# Minibinder design against Bradyrhizobium diazoefficiens blr1755

The target is blr1755, an uncharacterized protein from Bradyrhizobium diazoefficiens. Its binding site combines an exposed strand edge, a neighboring hydrophobic patch, one side of a helix and several loops.

Target sequence: MINLTDSAVNAIKSAISSSERRAGGLRVMIEAGGCNGFKYKMGIADEPKPDDTVIDCDGLKVFVDSKSREHLAGTTIDFVLAPESSGFTFHNPNAATNCSCGKSFG

Starting binder, a helical design of 83 residues: SPEAERARKRARYFKMGVMIFLEIVFEGFTNTNLDVEQLRAAAKHFGGEFPREMAAAPDPRADARRIAKRLGRKFLRKLKAEQ

Here is the predicted structure of the unmutated complex.
């Protein structure tokens, strides 16, 4: 199950609430690539894709890509508001070990 | 204290600016997914430029939304070019 912090939920709700075309929710997925073998992608979507899992996070609908579901399980999405470090972070305990630059294998 | 109040006011404008930036970027990628690391990089650059422009603004209260929108559109264009 994917988790969103209150900060992440509020940031996304704020971003989509001023759209003239009200978005249905946040869509999340992974793609092959990046240092850890995966990269996270996110965006607003009017509706889920046919095979998406739909979750309600405090009134925000979240559409989870079916092929990404297993990898995203246990992932926490947070939003940090700070100079030079604002943004969304994904913390996934299941995928943290493949390409942690400077981290040795045990 | 007056210093603490000014800091709180700067923080409020920064938060508003970041929210406007996110609104513009997400709207520009509606029904499309954006690379999270690219979004973070754009937010970092926005976070450097927005406070500098606010500090130089003649009337920060009147100018804050306009500055945030201009910078948001700038970074939306850059993000689209990188896709």

Every structure and effect described here is predicted by computation, not measured. Mutations are always in the binder, and each design is compared with the parent sequence, meaning the best one so far.

## Helix 1 and the loop along the target strand

Swapped into the starting binder, E23->H/L39->Y is predicted to impair binding severely. In the parent sequence, E23 of helix 1 rests against target A15, while L39 of helix 2 only grazes target F88. The mutant cannot be placed reliably on the target, so contacts do not show which mutation is responsible. Both are dropped.

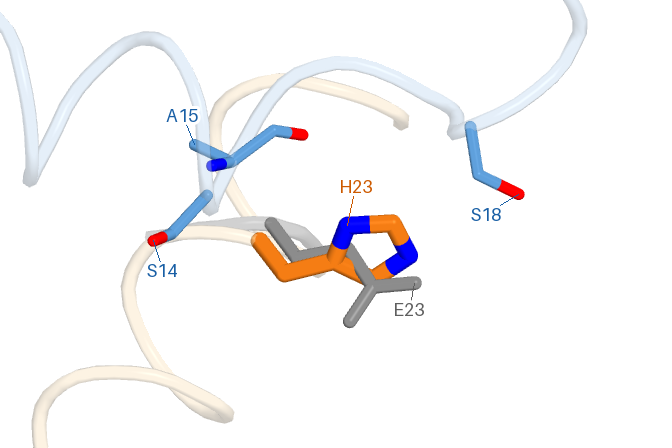
E23->H near target S14, A15 and S18, with the old side chain gray, the new one orange and target residues blue. In every panel, a dashed line is a polar contact in that particular model; only those that persist from model to model count as bonds in the text.

The L34->D mutant looks like a large step backward in the prediction and is discarded. Binder loop residue L34 pairs its backbone with that of target M42, whereas the aspartate variant has no dependable bound arrangement. Aspartate is a poor strand former and costly to shield from water, and either property could upset this pairing.

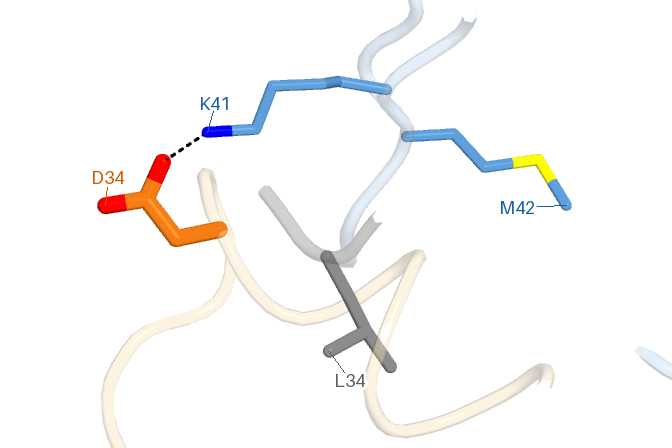
L34->D beside target K41 and M42.

Against the parent sequence, E23->F/D35->E is predicted to leave binding about the same. Phenylalanine extends the contact at position 23 from target A15 to S18 and S19. Binder E35 still touches target K39 but lacks the salt bridge that D35 makes. A gain may offset a loss, or neither may matter much. The pair is not kept.

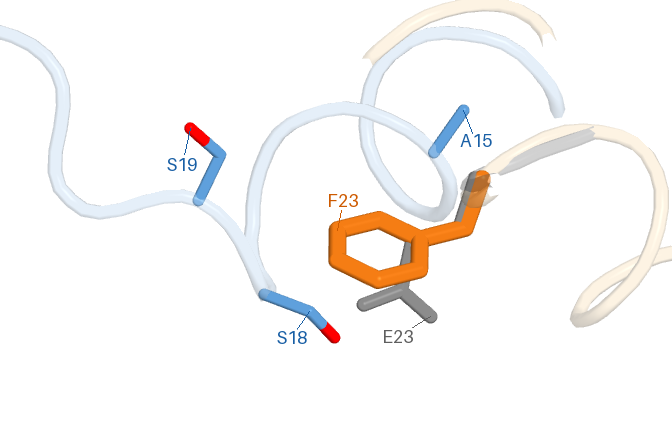
E23->F with target A15, S18 and S19.

The E23->M/N33->E variant loses a great deal of predicted affinity and is dropped. Position 23 shifts from target A15 to S18. Position 33 stays against target M29, K41 and M42, trading a hydrogen bond to the backbone of target R27 for a salt bridge with that residue. Binder M19 also leaves target F79. Partly burying a carboxylate may cost more than the salt bridge returns, though the methionine could share the blame.

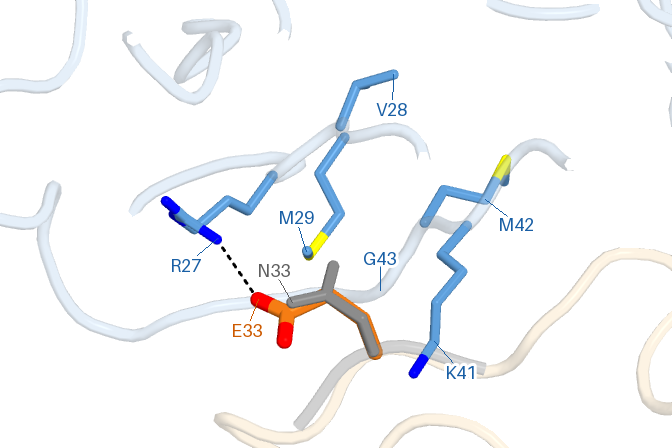
N33->E among target R27, M29, K41 and M42.

Introducing K15->V/V18->W sharply impairs modelled binding, so the parent sequence stands. Both original side chains lean on target L81, and the mutant has no trustworthy placement to inspect. Tryptophan may fit poorly here, or valine may weaken helix 1 and give up lysine's long reach, but both explanations are conjecture.

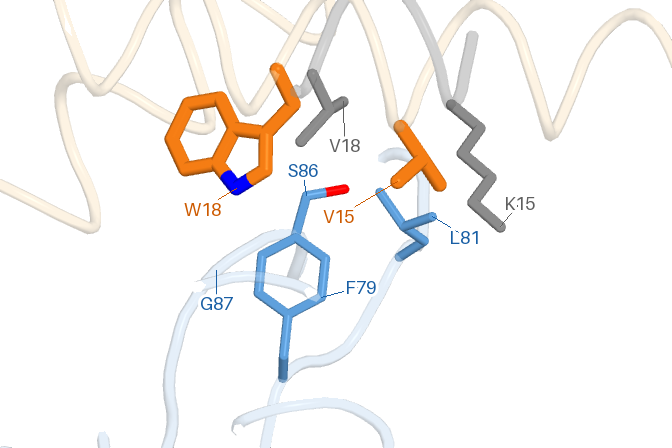
K15->V and V18->W near target F79, L81, S86 and G87.

The N33->V mutant looks like an improvement in predicted binding and becomes the parent sequence. Valine gives up asparagine's hydrogen bond to the backbone of target R27 but remains against target M29, K41 and M42. Two methionines and a lysine's hydrocarbon stem make a largely nonpolar surface, which plausibly suits valine better than asparagine or glutamate.

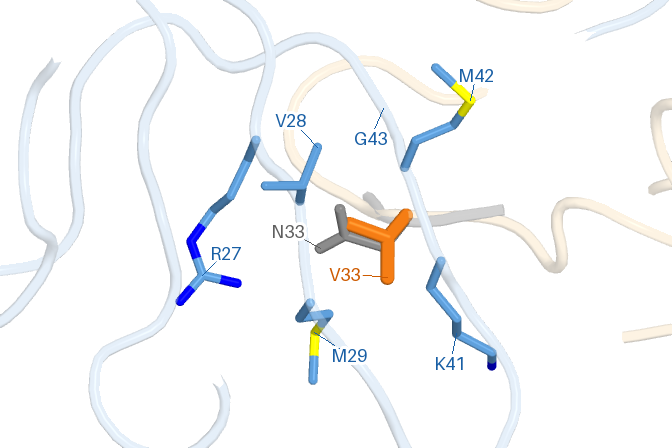
N33->V among target R27, M29, K41 and M42.

L34->V/P51->R is predicted to make a better binder, and both mutations are carried forward. Binder V34 preserves the backbone hydrogen bond with target M42, and R51 in helix 2 reaches target P83, where proline has no lasting contact. Valine's preference for extended backbones may steady the loop, and arginine may add useful contact area, but their contributions cannot be separated.

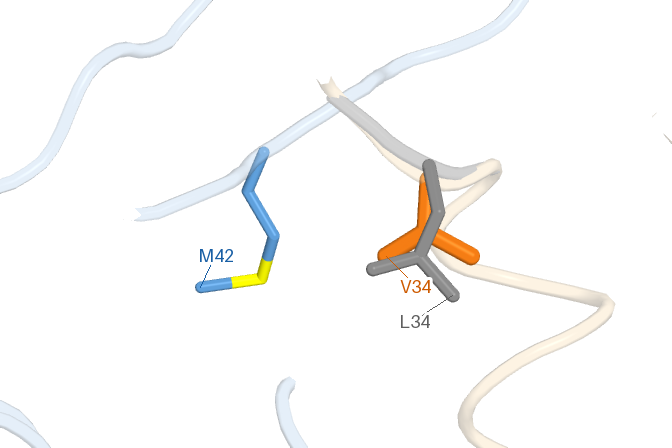
L34->V beside target M42.

## Helix 3

The F75->Y variant roughly keeps its predicted affinity and is not adopted. Neither ring makes steady contact with the target from helix 3, so the added hydroxyl has no evident partner there. Contacts shift elsewhere, including a new hydrogen bond from binder E27 to target S19, with no net benefit.

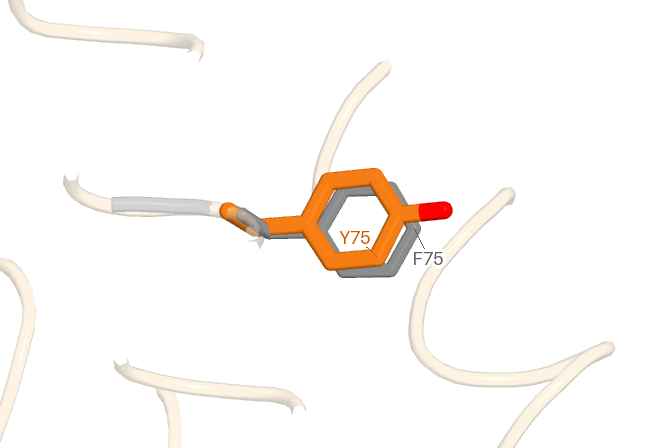
F75->Y, with no target residue close enough to be drawn.

## The face of helix 1 and the start of the loop

Placed in the parent sequence, F26->A/T30->Q does not appreciably alter computed binding. Binder F26 lies across target A15, M42, G43, I44 and F88, and alanine gives up nearly all of that. Binder Q30 retains threonine's contact with target R21 and adds a hydrogen bond to target D46, while binder E37 gains one to target S104. These polar contacts may compensate, or the ring may matter less than its footprint suggests. Neither mutation is kept.

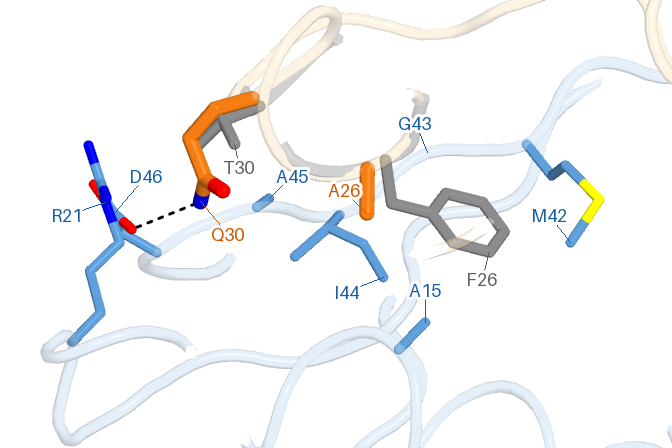
F26->A and T30->Q with target A15, R21, M42, I44 and D46.

The F14->L/V34->Q mutant looks like a step backward in the prediction and is dropped. Binder F14 spans target L81, A82 and P83, but leucine reaches only P83, which binder R51 now leaves. Glutamine maintains the backbone bond to target M42. The smaller footprint at position 14 is a plausible cause, although losing valine's backbone preference could also count.

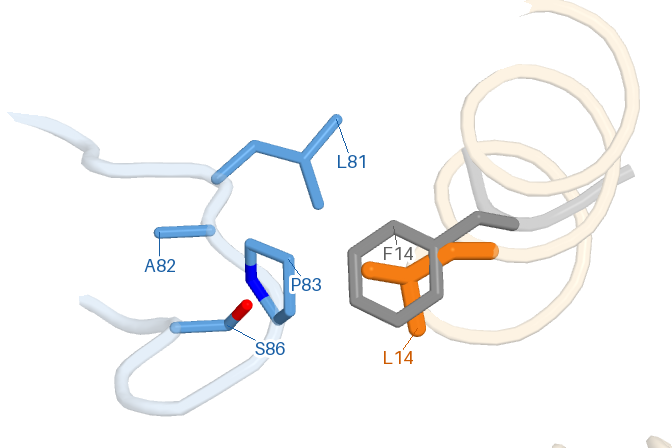
F14->L near target L81, A82, P83 and S86.

V18->Y/R51->N is expected to leave binding essentially unchanged, and the parent sequence stays. Where valine touches only target L81, tyrosine adds target F79 and S86 and a hydrogen bond to the backbone of target G87. However, binder N51 lacks arginine's contact with target P83, and binder F14 loses target A82 and P83. A ring can evidently fit at position 18, with its gains perhaps cancelled by these losses.

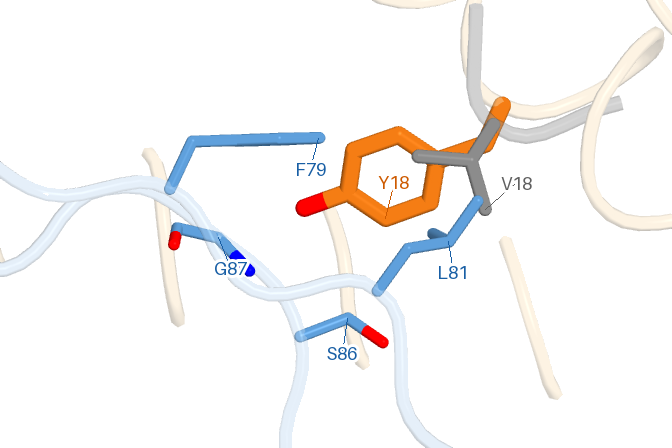
V18->Y with target F79, L81, S86 and G87.

The T30->G variant keeps about the same modelled affinity and is not retained. Threonine's packing against target R21 gives way to a hydrogen bond from the glycine backbone. Binder N31 also bonds to target R21 but loses its backbone pairing with target I44, suggesting that the loop exchanges one set of contacts for a comparable one.

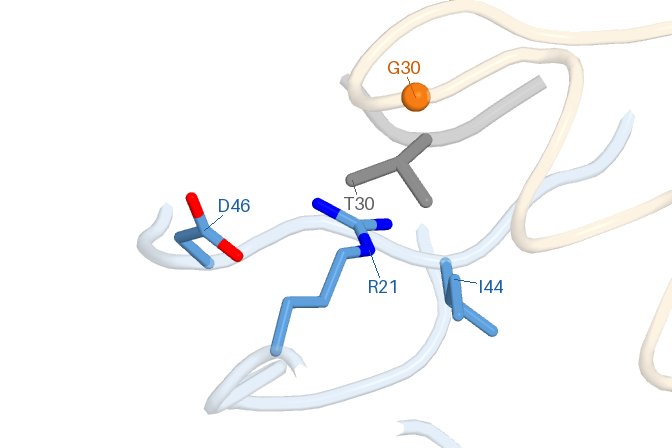
T30->G near target R21, I44 and D46.

## Helix 2 and the rim of the site

Added to the parent sequence, A43->L/G48->R slightly boosts predicted binding, and both mutations are carried forward. Leucine touches target S86 just as alanine does, and position 48 has no stable target contact before or after. The contacts do not explain the small gain, though fuller packing or the replacement of a helix-weakening glycine might.

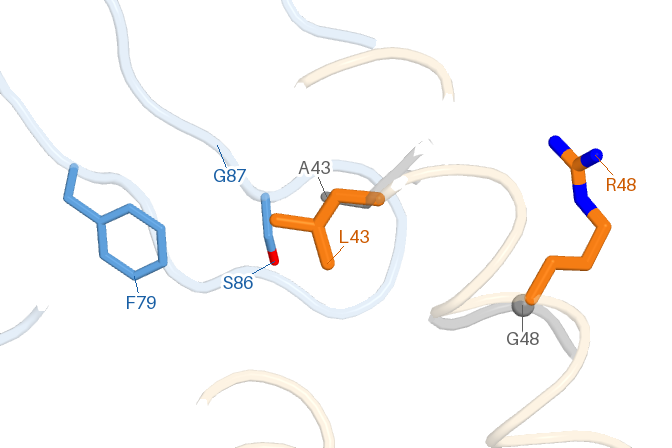
A43->L and G48->R with target F79, S86 and G87.

The T30->G/E82->L mutant looks like a wash in the prediction and is set aside. Glycine again bonds to target R21 through its backbone as binder N31 loses its pairing with target I44. Position 82 in helix 3 engages the target in neither form. Binder D35 also loses its salt bridge to target K39, at no apparent net cost.

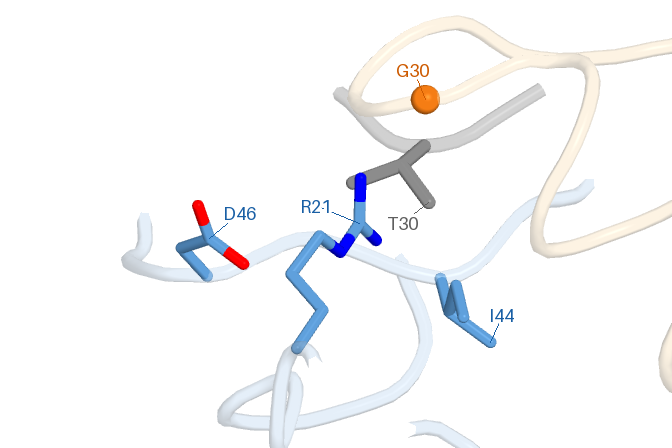
T30->G with target R21, I44 and D46.

R40->T/L43->T is predicted to make a poorer binder and is dropped. Binder T40 keeps arginine's hydrogen bond to the backbone of target F88 but contacts target K103 instead of G87. Position 43 stays against target S86, while binder F26 loses target M42. Two beta-branched residues may destabilize helix 2, although neither mutation is tested alone.

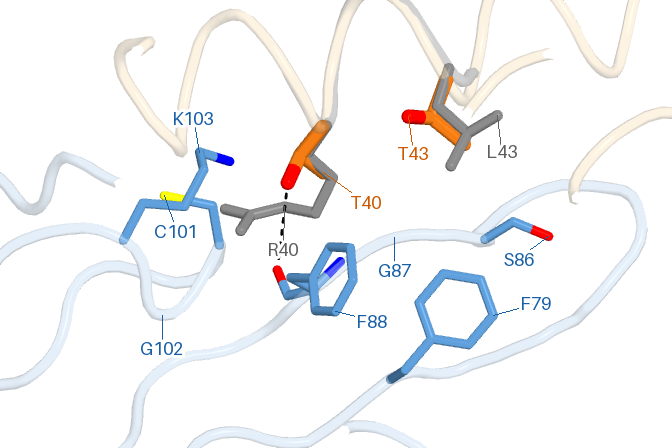
R40->T and L43->T near target S86, G87, F88 and K103.

The T30->I/R51->F variant holds roughly the same computed affinity, leaving the parent sequence in place. Isoleucine stays against target R21 and adds a nonpolar contact with target I44. Phenylalanine forfeits both arginine's packing against target P83 and its hydrogen bond to that residue's backbone. The two effects may balance.

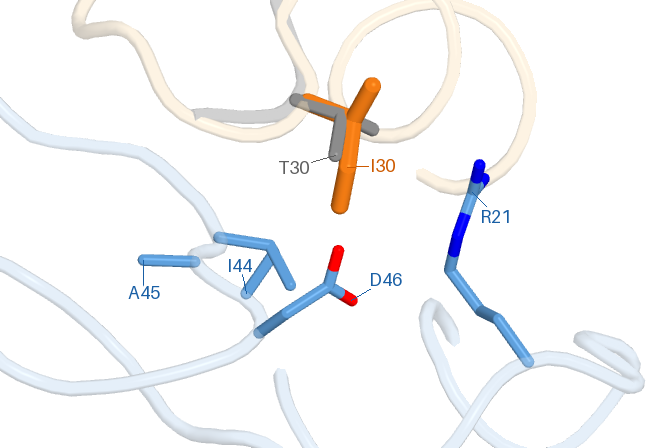
T30->I beside target R21, I44, A45 and D46.

## Helix 1 over the hydrophobic patch

Swapped into the parent sequence, M19->L/F26->Y impairs predicted binding and is not kept. Position 19 retains target A11 but exchanges target F79 for S14. The ring at position 26 keeps target I44 but leaves target M42, G43 and F88 for S19 and A23, perhaps because its hydroxyl favors more polar surroundings. Both side chains withdraw from the hydrophobic patch, so either could be responsible.

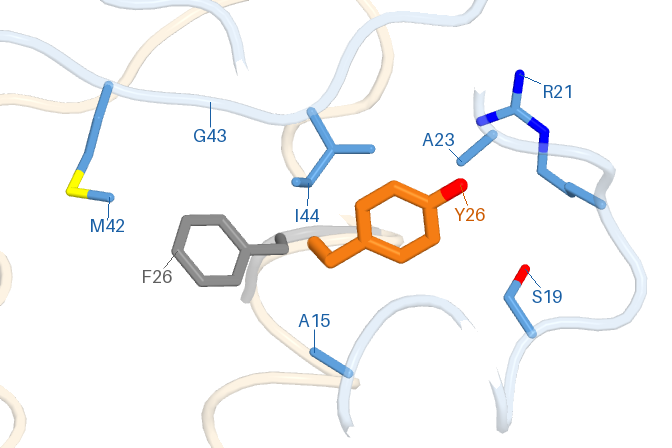
F26->Y among target S19, A23, M42, G43 and I44.

## The whole interface

The best design carries N33->V/L34->V/A43->L/G48->R/P51->R. It has a confidently modelled interface and is predicted to bind far better than the starting binder.

Final sequence: SPEAERARKRARYFKMGVMIFLEIVFEGFTNTVVDVEQLRAALKHFGREFRREMAAAPDPRADARRIAKRLGRKFLRKLKAEQ

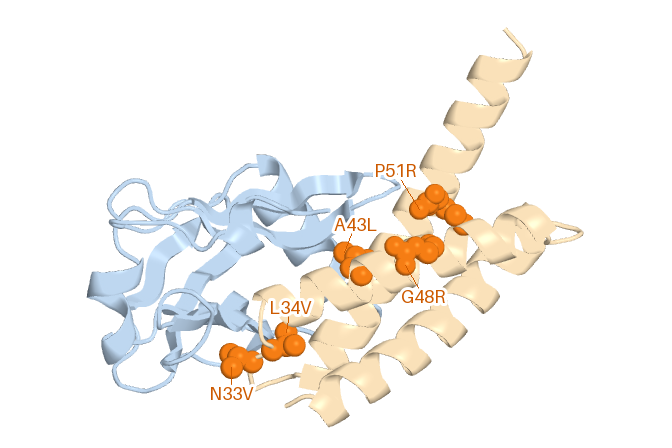
The final complex, with the target pale blue, the binder pale orange and side chains that differ from the start as orange spheres.

The predictions favor a binder that follows the target's strand edge, with binder N31, V34 and V36 pairing backbones with target I44, M42 and Y40, respectively. The clearest side-chain preference is for small, nonpolar valine at binder position 33, against target M29, K41 and M42. Valine also appears to suit position 34, while position 30 tolerates varied side chains.

On helix 1, the favored binder presents hydrophobic F14, V18, M19, L22 and F26 to the surface around target F79, L81 and F88, although alanine at 26 is tolerated alongside T30->Q. On helix 2, it has long side chains at 40 and 43, near target S86 to F88, and arginine at 51, reaching target P83. These helix preferences rest on paired mutations.

Above all, the predictions argue against aspartate at binder position 34, and probably glutamate at 33. Paired mutations also suggest caution with leucine at 14, tryptophan at 18, tyrosine at 26 or 39, and threonines at 40 and 43.